# Side-chain swaps in a minibinder against a Bacillaceae OB-fold protein

The starting design was an 89-residue minibinder that laid its second strand along an exposed strand of the target, a Zn-ribbon domain-containing OB-fold protein from Bacillaceae. All structures and binding outcomes here were computed, and none was measured.

Target sequence: MAVDSQISRPIPDIEKNKLYGPYFQGLQNNKLLVQQCNKCEHVQWPARDFCNRCHDSKLGWKEIQQSGNVYTYSVMYRAFHPWYKDRLPYAVVAVELEEGIRMLGSYFGSDVESLECGMRMKASFDKVNEDVTVLTWIKDETK

Starting binder: GRIVEIEDPDGDGWVRSQLGDDVVEEAKALFEELVAALAAEDADEDVLPKAEEFEEDGQPMLRLSFYNADDIDEFLASMTARGILLPNQ

Binder W14, R16 and Q18 paired backbone to backbone with target Y77, V75 and Y73. Between them, V15 rested against target M76 and F80, and S17 hydrogen-bonded to target S74. Binder D8 and D12 formed salt bridges with target R78, L76 in the second helix met target F80, and L86 in the C-terminal tail met target L104. Each step made swaps in the binder, starting from the running best.

## 1. Q18E/G20H

Q18E/G20H was predicted to bind far more tightly than the start and became the running best. E18 kept the strand pairing and added hydrogen bonds to target Y73 and the backbone of target C117. Unlike glycine, H20 engaged target Y71, through both packing and a hydrogen bond to its backbone. The pose shifted, and binder R16 gained a salt bridge with target E113. Either swap could have contributed.

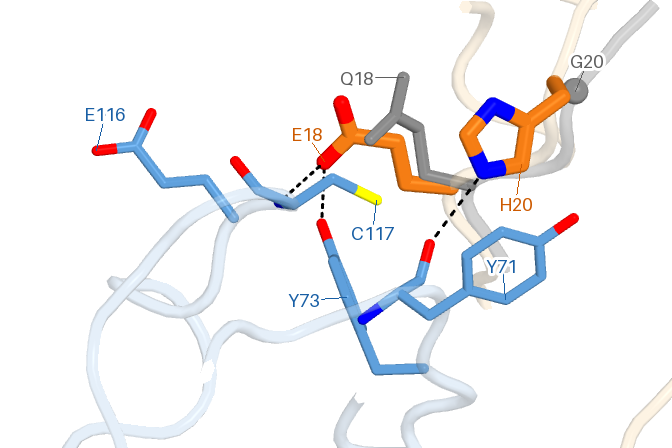
Q18E/G20H near target Y71, Y73, E116 and C117, with old side chains gray, new ones orange and target residues blue. Dashes in these pictures mark polar contacts in a single prediction; a bond that most other predictions lack is treated as absent in the text.

## 2. E18R/P87K

With E18R/P87K, predicted affinity fell sharply. R18 retained the backbone pairing with target Y73 but lost glutamate's other hydrogen bonds, plausibly because arginine's side chain donates bonds and cannot accept them. The R16 salt bridge also disappeared, while binder position 87 moved from target L104 to F80.

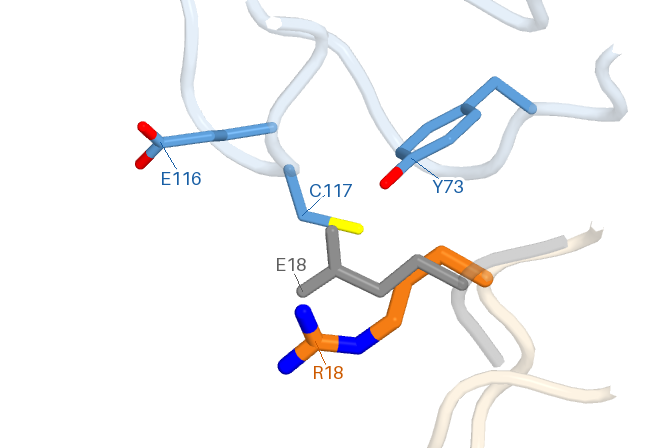
E18R near target Y73, E116 and C117.

## 3. D8Q/G13W

D8Q/G13W scored below the running best. Neutral Q8 gave up the salt bridge with target R78. W13 lay against target Y77, but binder L86 lost contact with target T72, Y73 and V92, so the added ring apparently did not offset the losses.

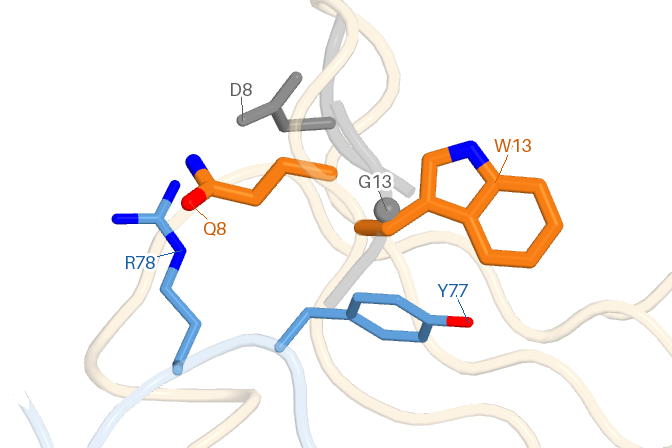
D8Q/G13W near target Y77 and R78.

## 4. E18Q/L85F

E18Q/L85F was expected to reduce affinity greatly. Q18 still hydrogen-bonded to target Y73, but no longer to target T72 or C117. Although F85 reached target M76 and V92, the pose shifted and the R16 salt bridge broke. Glutamine's similar shape may not substitute for glutamate's charge.

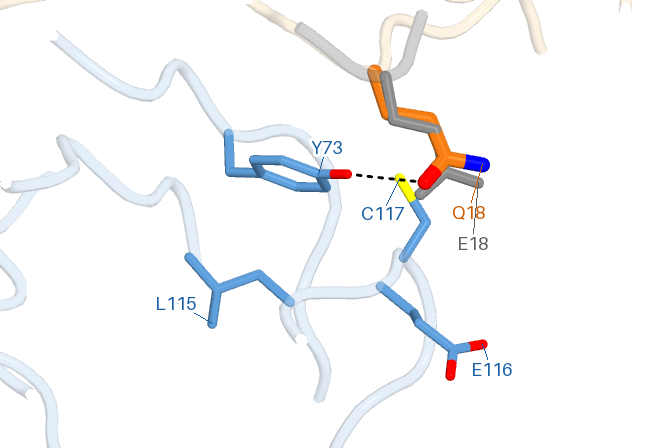
E18Q near target Y73, L115, E116 and C117.

## 5. R16A/L85F

R16A/L85F scored far below the running best, and the complex could not be modelled reliably. Alanine cannot form arginine's salt bridge with target E113, though the bulky F85, also present in step 4, may have shared the blame.

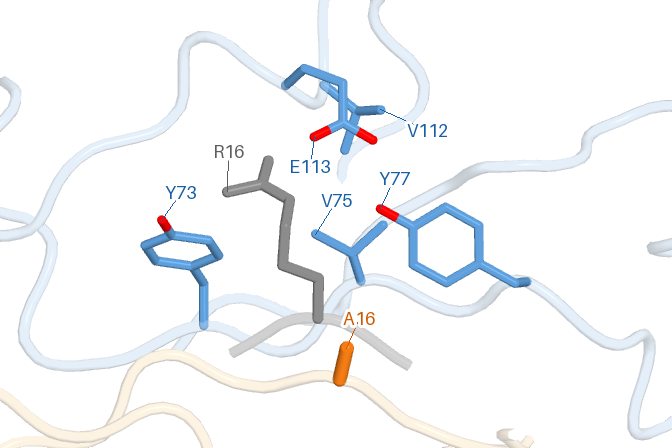
R16A near target Y73, V75, Y77 and E113.

## 6. S17L/L19S/P87K/N88S

Predicted affinity dropped steeply for S17L/L19S/P87K/N88S, whose placement on the target was uncertain. Leucine lacks the hydroxyl that suited binder S17 to target S74. The tail also lost P87 and N88, which had touched target L104 and F80, so no single cause could be identified.

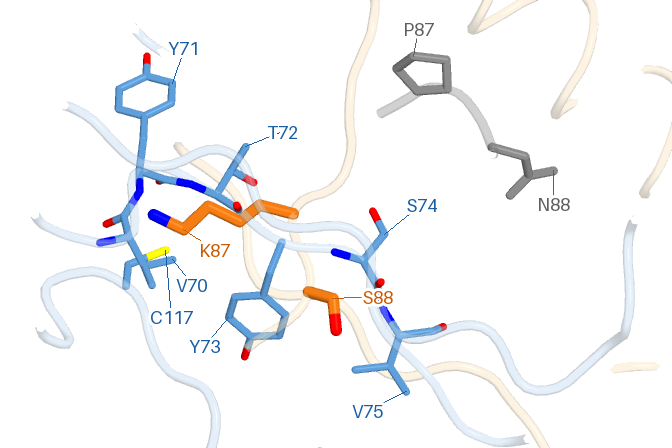
P87K/N88S, laid onto the earlier pose, with target V70 through V75 and C117.

## 7. R16Y/E18D

R16Y/E18D was predicted to be very harmful and gave no dependable binding mode. Tyrosine removed the positive charge facing target E113. Aspartate kept glutamate's charge but is one carbon shorter, perhaps too short to reach target Y73 and C117.

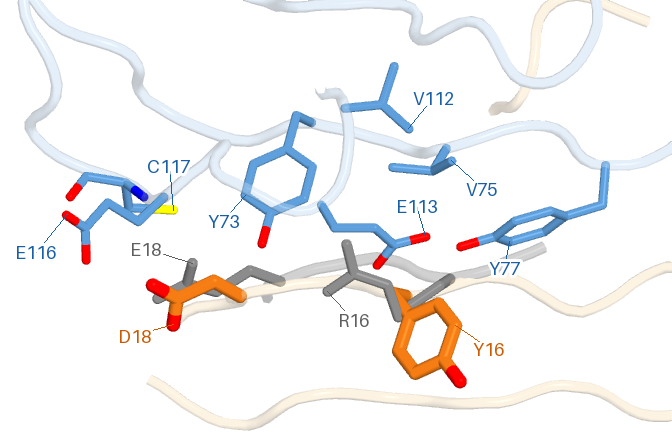
R16Y/E18D, laid onto the earlier pose, near target Y73, V75, E113 and C117.

## 8. D8Q/E18V

The D8Q/E18V variant was predicted to bind more weakly. Q8 held target R78 by a hydrogen bond in place of the salt bridge. V18 preserved strand pairing and nonpolar contact with target Y73 and C117, but could make no side-chain hydrogen bonds. The R16 salt bridge was lost again.

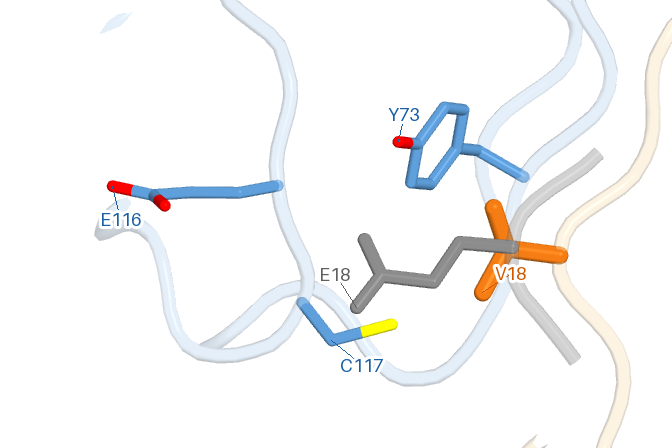
E18V near target Y73, E116 and C117.

## 9. G13R/V15E

G13R/V15E left predicted affinity about unchanged, and the running best stayed. R13 gained packing and a hydrogen bond with target Y77, plus a salt bridge with target E113. E15 still touched target M76. A charge beside that nonpolar residue may have cancelled a gain from R13, or both swaps may have mattered little.

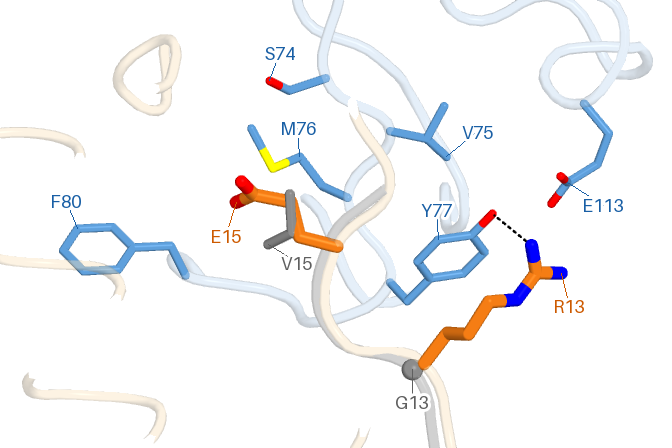
G13R/V15E near target M76, Y77, F80 and E113.

## 10. S17L/Q89E

S17L/Q89E was predicted to bind far more weakly, with no trustworthy arrangement of the chains. As in step 6, leucine replaced the small polar residue facing target S74. E89 also added charge where glutamine had lain against nonpolar target V92.

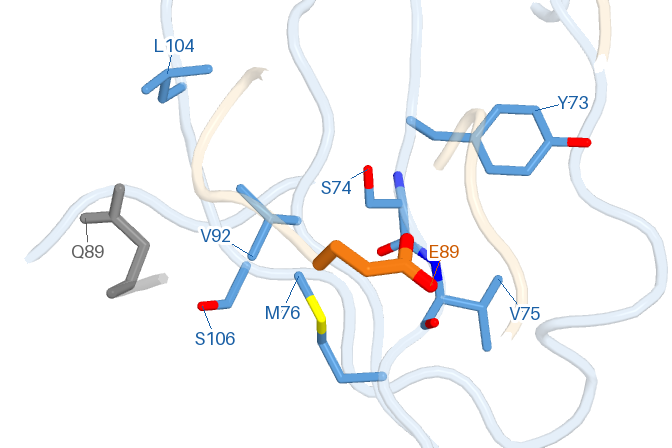
Q89E, laid onto the earlier pose, with target M76, V92, L104 and S106.

## 11. D8N/E18L/L85M/Q89M

A large fall in predicted affinity followed D8N/E18L/L85M/Q89M, and the interface was left undefined. The binder lost the carboxylates serving target R78 and the Y73/C117 site, a plausible cause that could not be separated from the tail swaps.

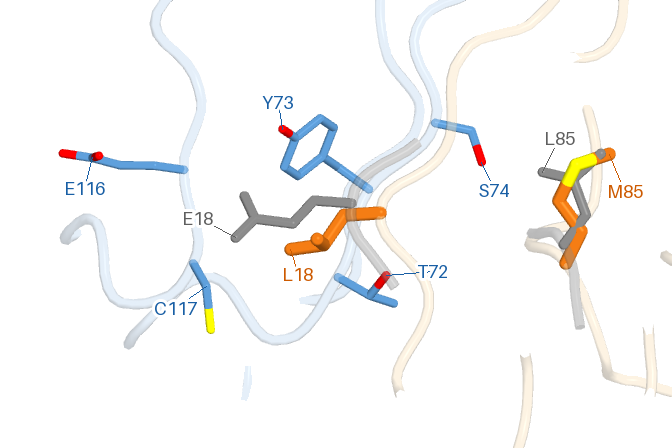
E18L/L85M near target T72, Y73, S74 and C117.

## 12. R16Y/L19V

R16Y/L19V scored well below the running best and could not be placed with confidence. Binder L19 had only grazed target T72, making the lost charge opposite target E113 the likelier cause, although neither swap was tested alone.

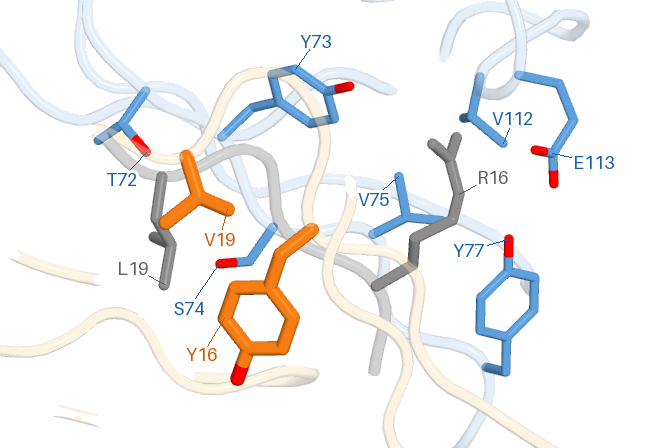
R16Y/L19V, laid onto the earlier pose, near target T72, Y73, V75 and E113.

## 13. I3V/S17E

I3V/S17E was expected to reduce affinity severely, and no reliable complex emerged. Binder I3 had made only marginal contact with target Y73. Glutamate, like leucine, is larger than serine, suggesting that there was little room opposite target S74.

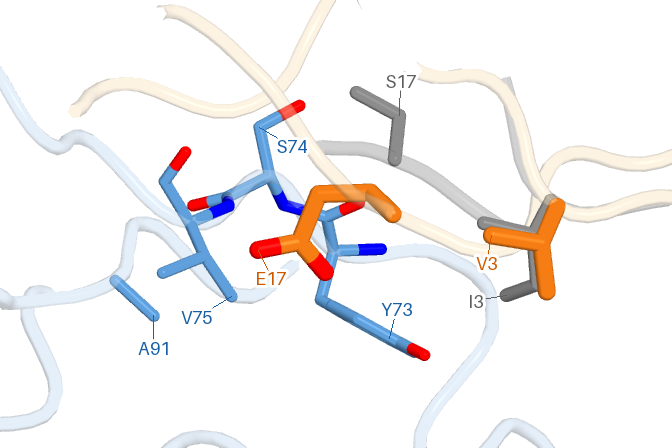
I3V/S17E, laid onto the earlier pose, near target Y73, S74, V75 and A91.

## 14. R16M/L76I

Predicted affinity fell with R16M/L76I. M16 kept the strand pairing and settled against target Y73 and V75, but could not form the salt bridge with target E113. In the helix, the differently branched I76 largely lost contact with target F80.

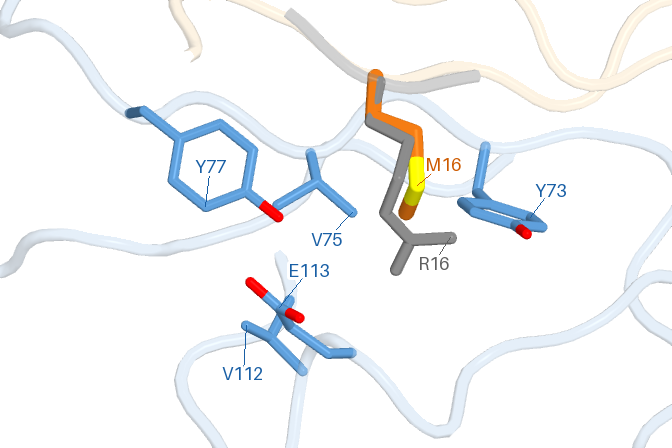
R16M near target Y73, V75, Y77 and E113.

## 15. V15L/R16K/L86K/N88S

V15L/R16K/L86K/N88S was predicted to be harmful. L15 and K16 preserved their predecessors' contacts, including the salt bridge, while binder position 88 moved from target F80 to Y84. Binder L86 had nestled among target T72, Y73, V92, V93, A94 and L104, whereas K86 touched only L104. A charge probably suited this largely nonpolar patch poorly.

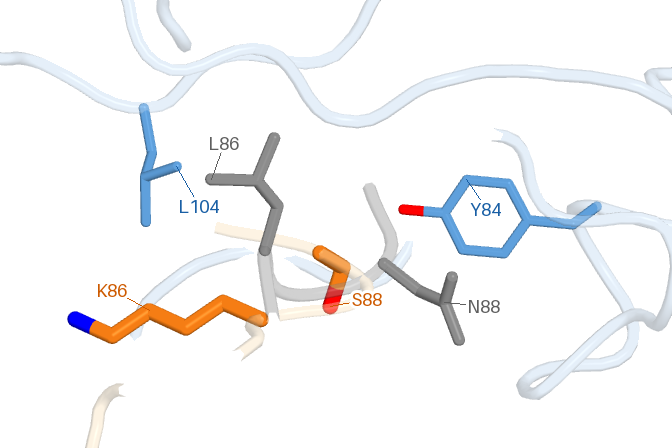
L86K/N88S near target Y84 and L104, with the old binder laid onto the new pose.

## 16. V15I/R16A/E18L/L19F

V15I/R16A/E18L/L19F scored far lower than the running best, and its position on the target was unresolved. The strand lost both the charge facing target E113 and the hydrogen-bonding side chain facing target Y73 and C117, which probably outweighed any added nonpolar contact.

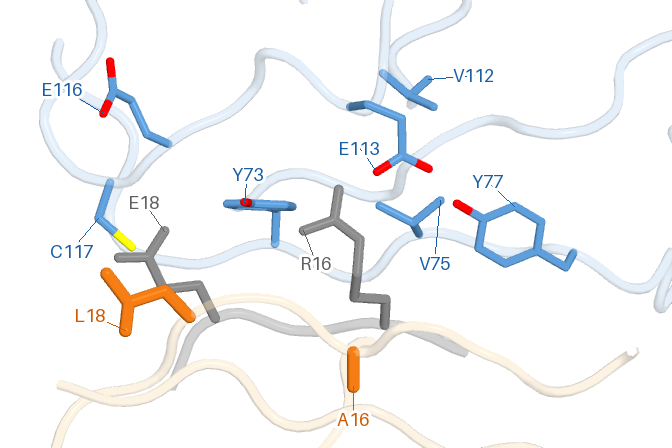
R16A/E18L near target Y73, V75, E113 and C117.

## 17. L85I/P87L

L85I/P87L was expected to enhance affinity and became the running best. I85, like leucine, only brushed target S74. L87 left target L104 for the nonpolar M76 and F80, and its backbone hydrogen-bonded to target Y90. Binder L86 and Q89 gained hydrogen bonds with target S74 and L135, respectively. Removing proline's constraint may have let the tail settle more closely.

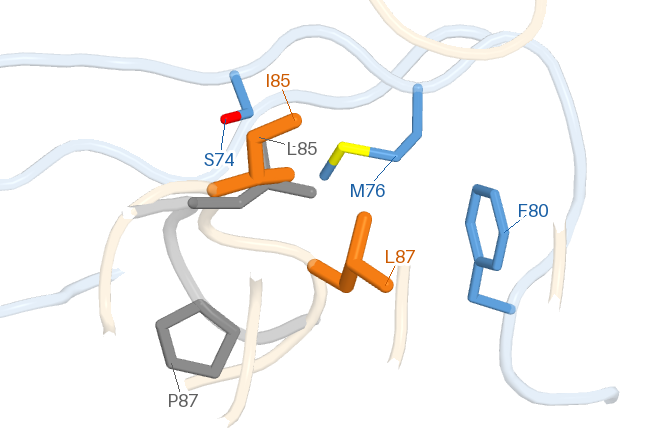
L85I/P87L near target S74, M76 and F80, with the old binder laid onto the new pose.

## 18. W14Y/V23A/L30N/T80S

Predicted affinity rose with W14Y/V23A/L30N/T80S, and these swaps were kept. Y14 maintained tryptophan's pairing with target Y77 and its contact with target R78 and F80. The other swaps lay in helices, with no lasting target contact. Binder G13 gained a backbone hydrogen bond to target R78, while L87 lost touch with target M76. These small changes did not clearly explain the gain.

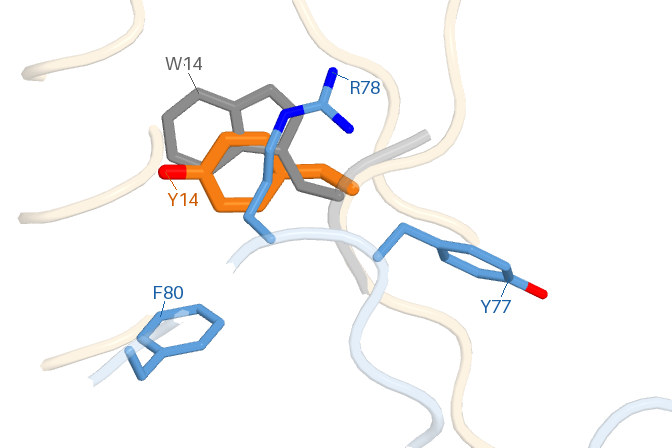
W14Y near target Y77, R78 and F80.

## The final design and what the target favors

The best design overall carried the swaps from steps 1, 17 and 18. It had a confidently modelled interface and was predicted to bind far more tightly than the start.

Final binder: GRIVEIEDPDGDGYVRSELHDDAVEEAKANFEELVAALAAEDADEDVLPKAEEFEEDGQPMLRLSFYNADDIDEFLASMSARGIILLNQ

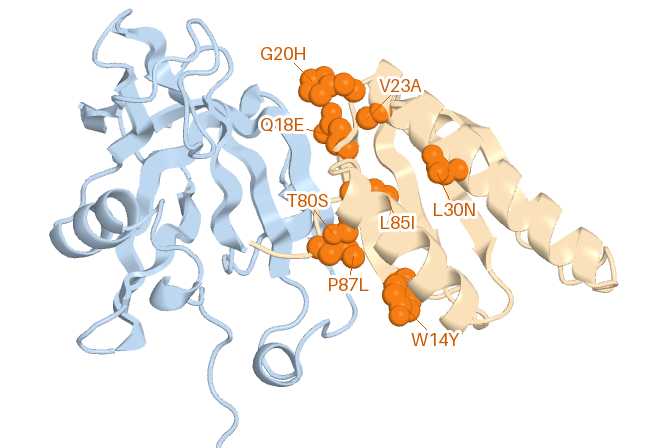
The final complex, with the target pale blue, the binder pale orange and side chains that differ from the start as orange spheres.

Because swaps always came in groups, preferences at single positions are inferences. The predictions favor a binder strand paired with target Y73 to Y77. Along it, they favor an aromatic residue at 14 against target R78 and F80, a small serine at 17 opposite target S74, and glutamate at 18 bonding to target Y73 and C117. Position 16 appears to need a long, positive side chain for target E113, and histidine at 20 extends the interface to target Y71.

Beyond the strand, they favor aspartate at binder position 8 for target R78, leucine at 86 on the patch around target V92 and L104, and leucines at 76 and 87 against target F80. They argue against removing the charge at 8 or 16, enlarging 17, replacing E18, or placing phenylalanine at 85 or lysine at 86 or 87.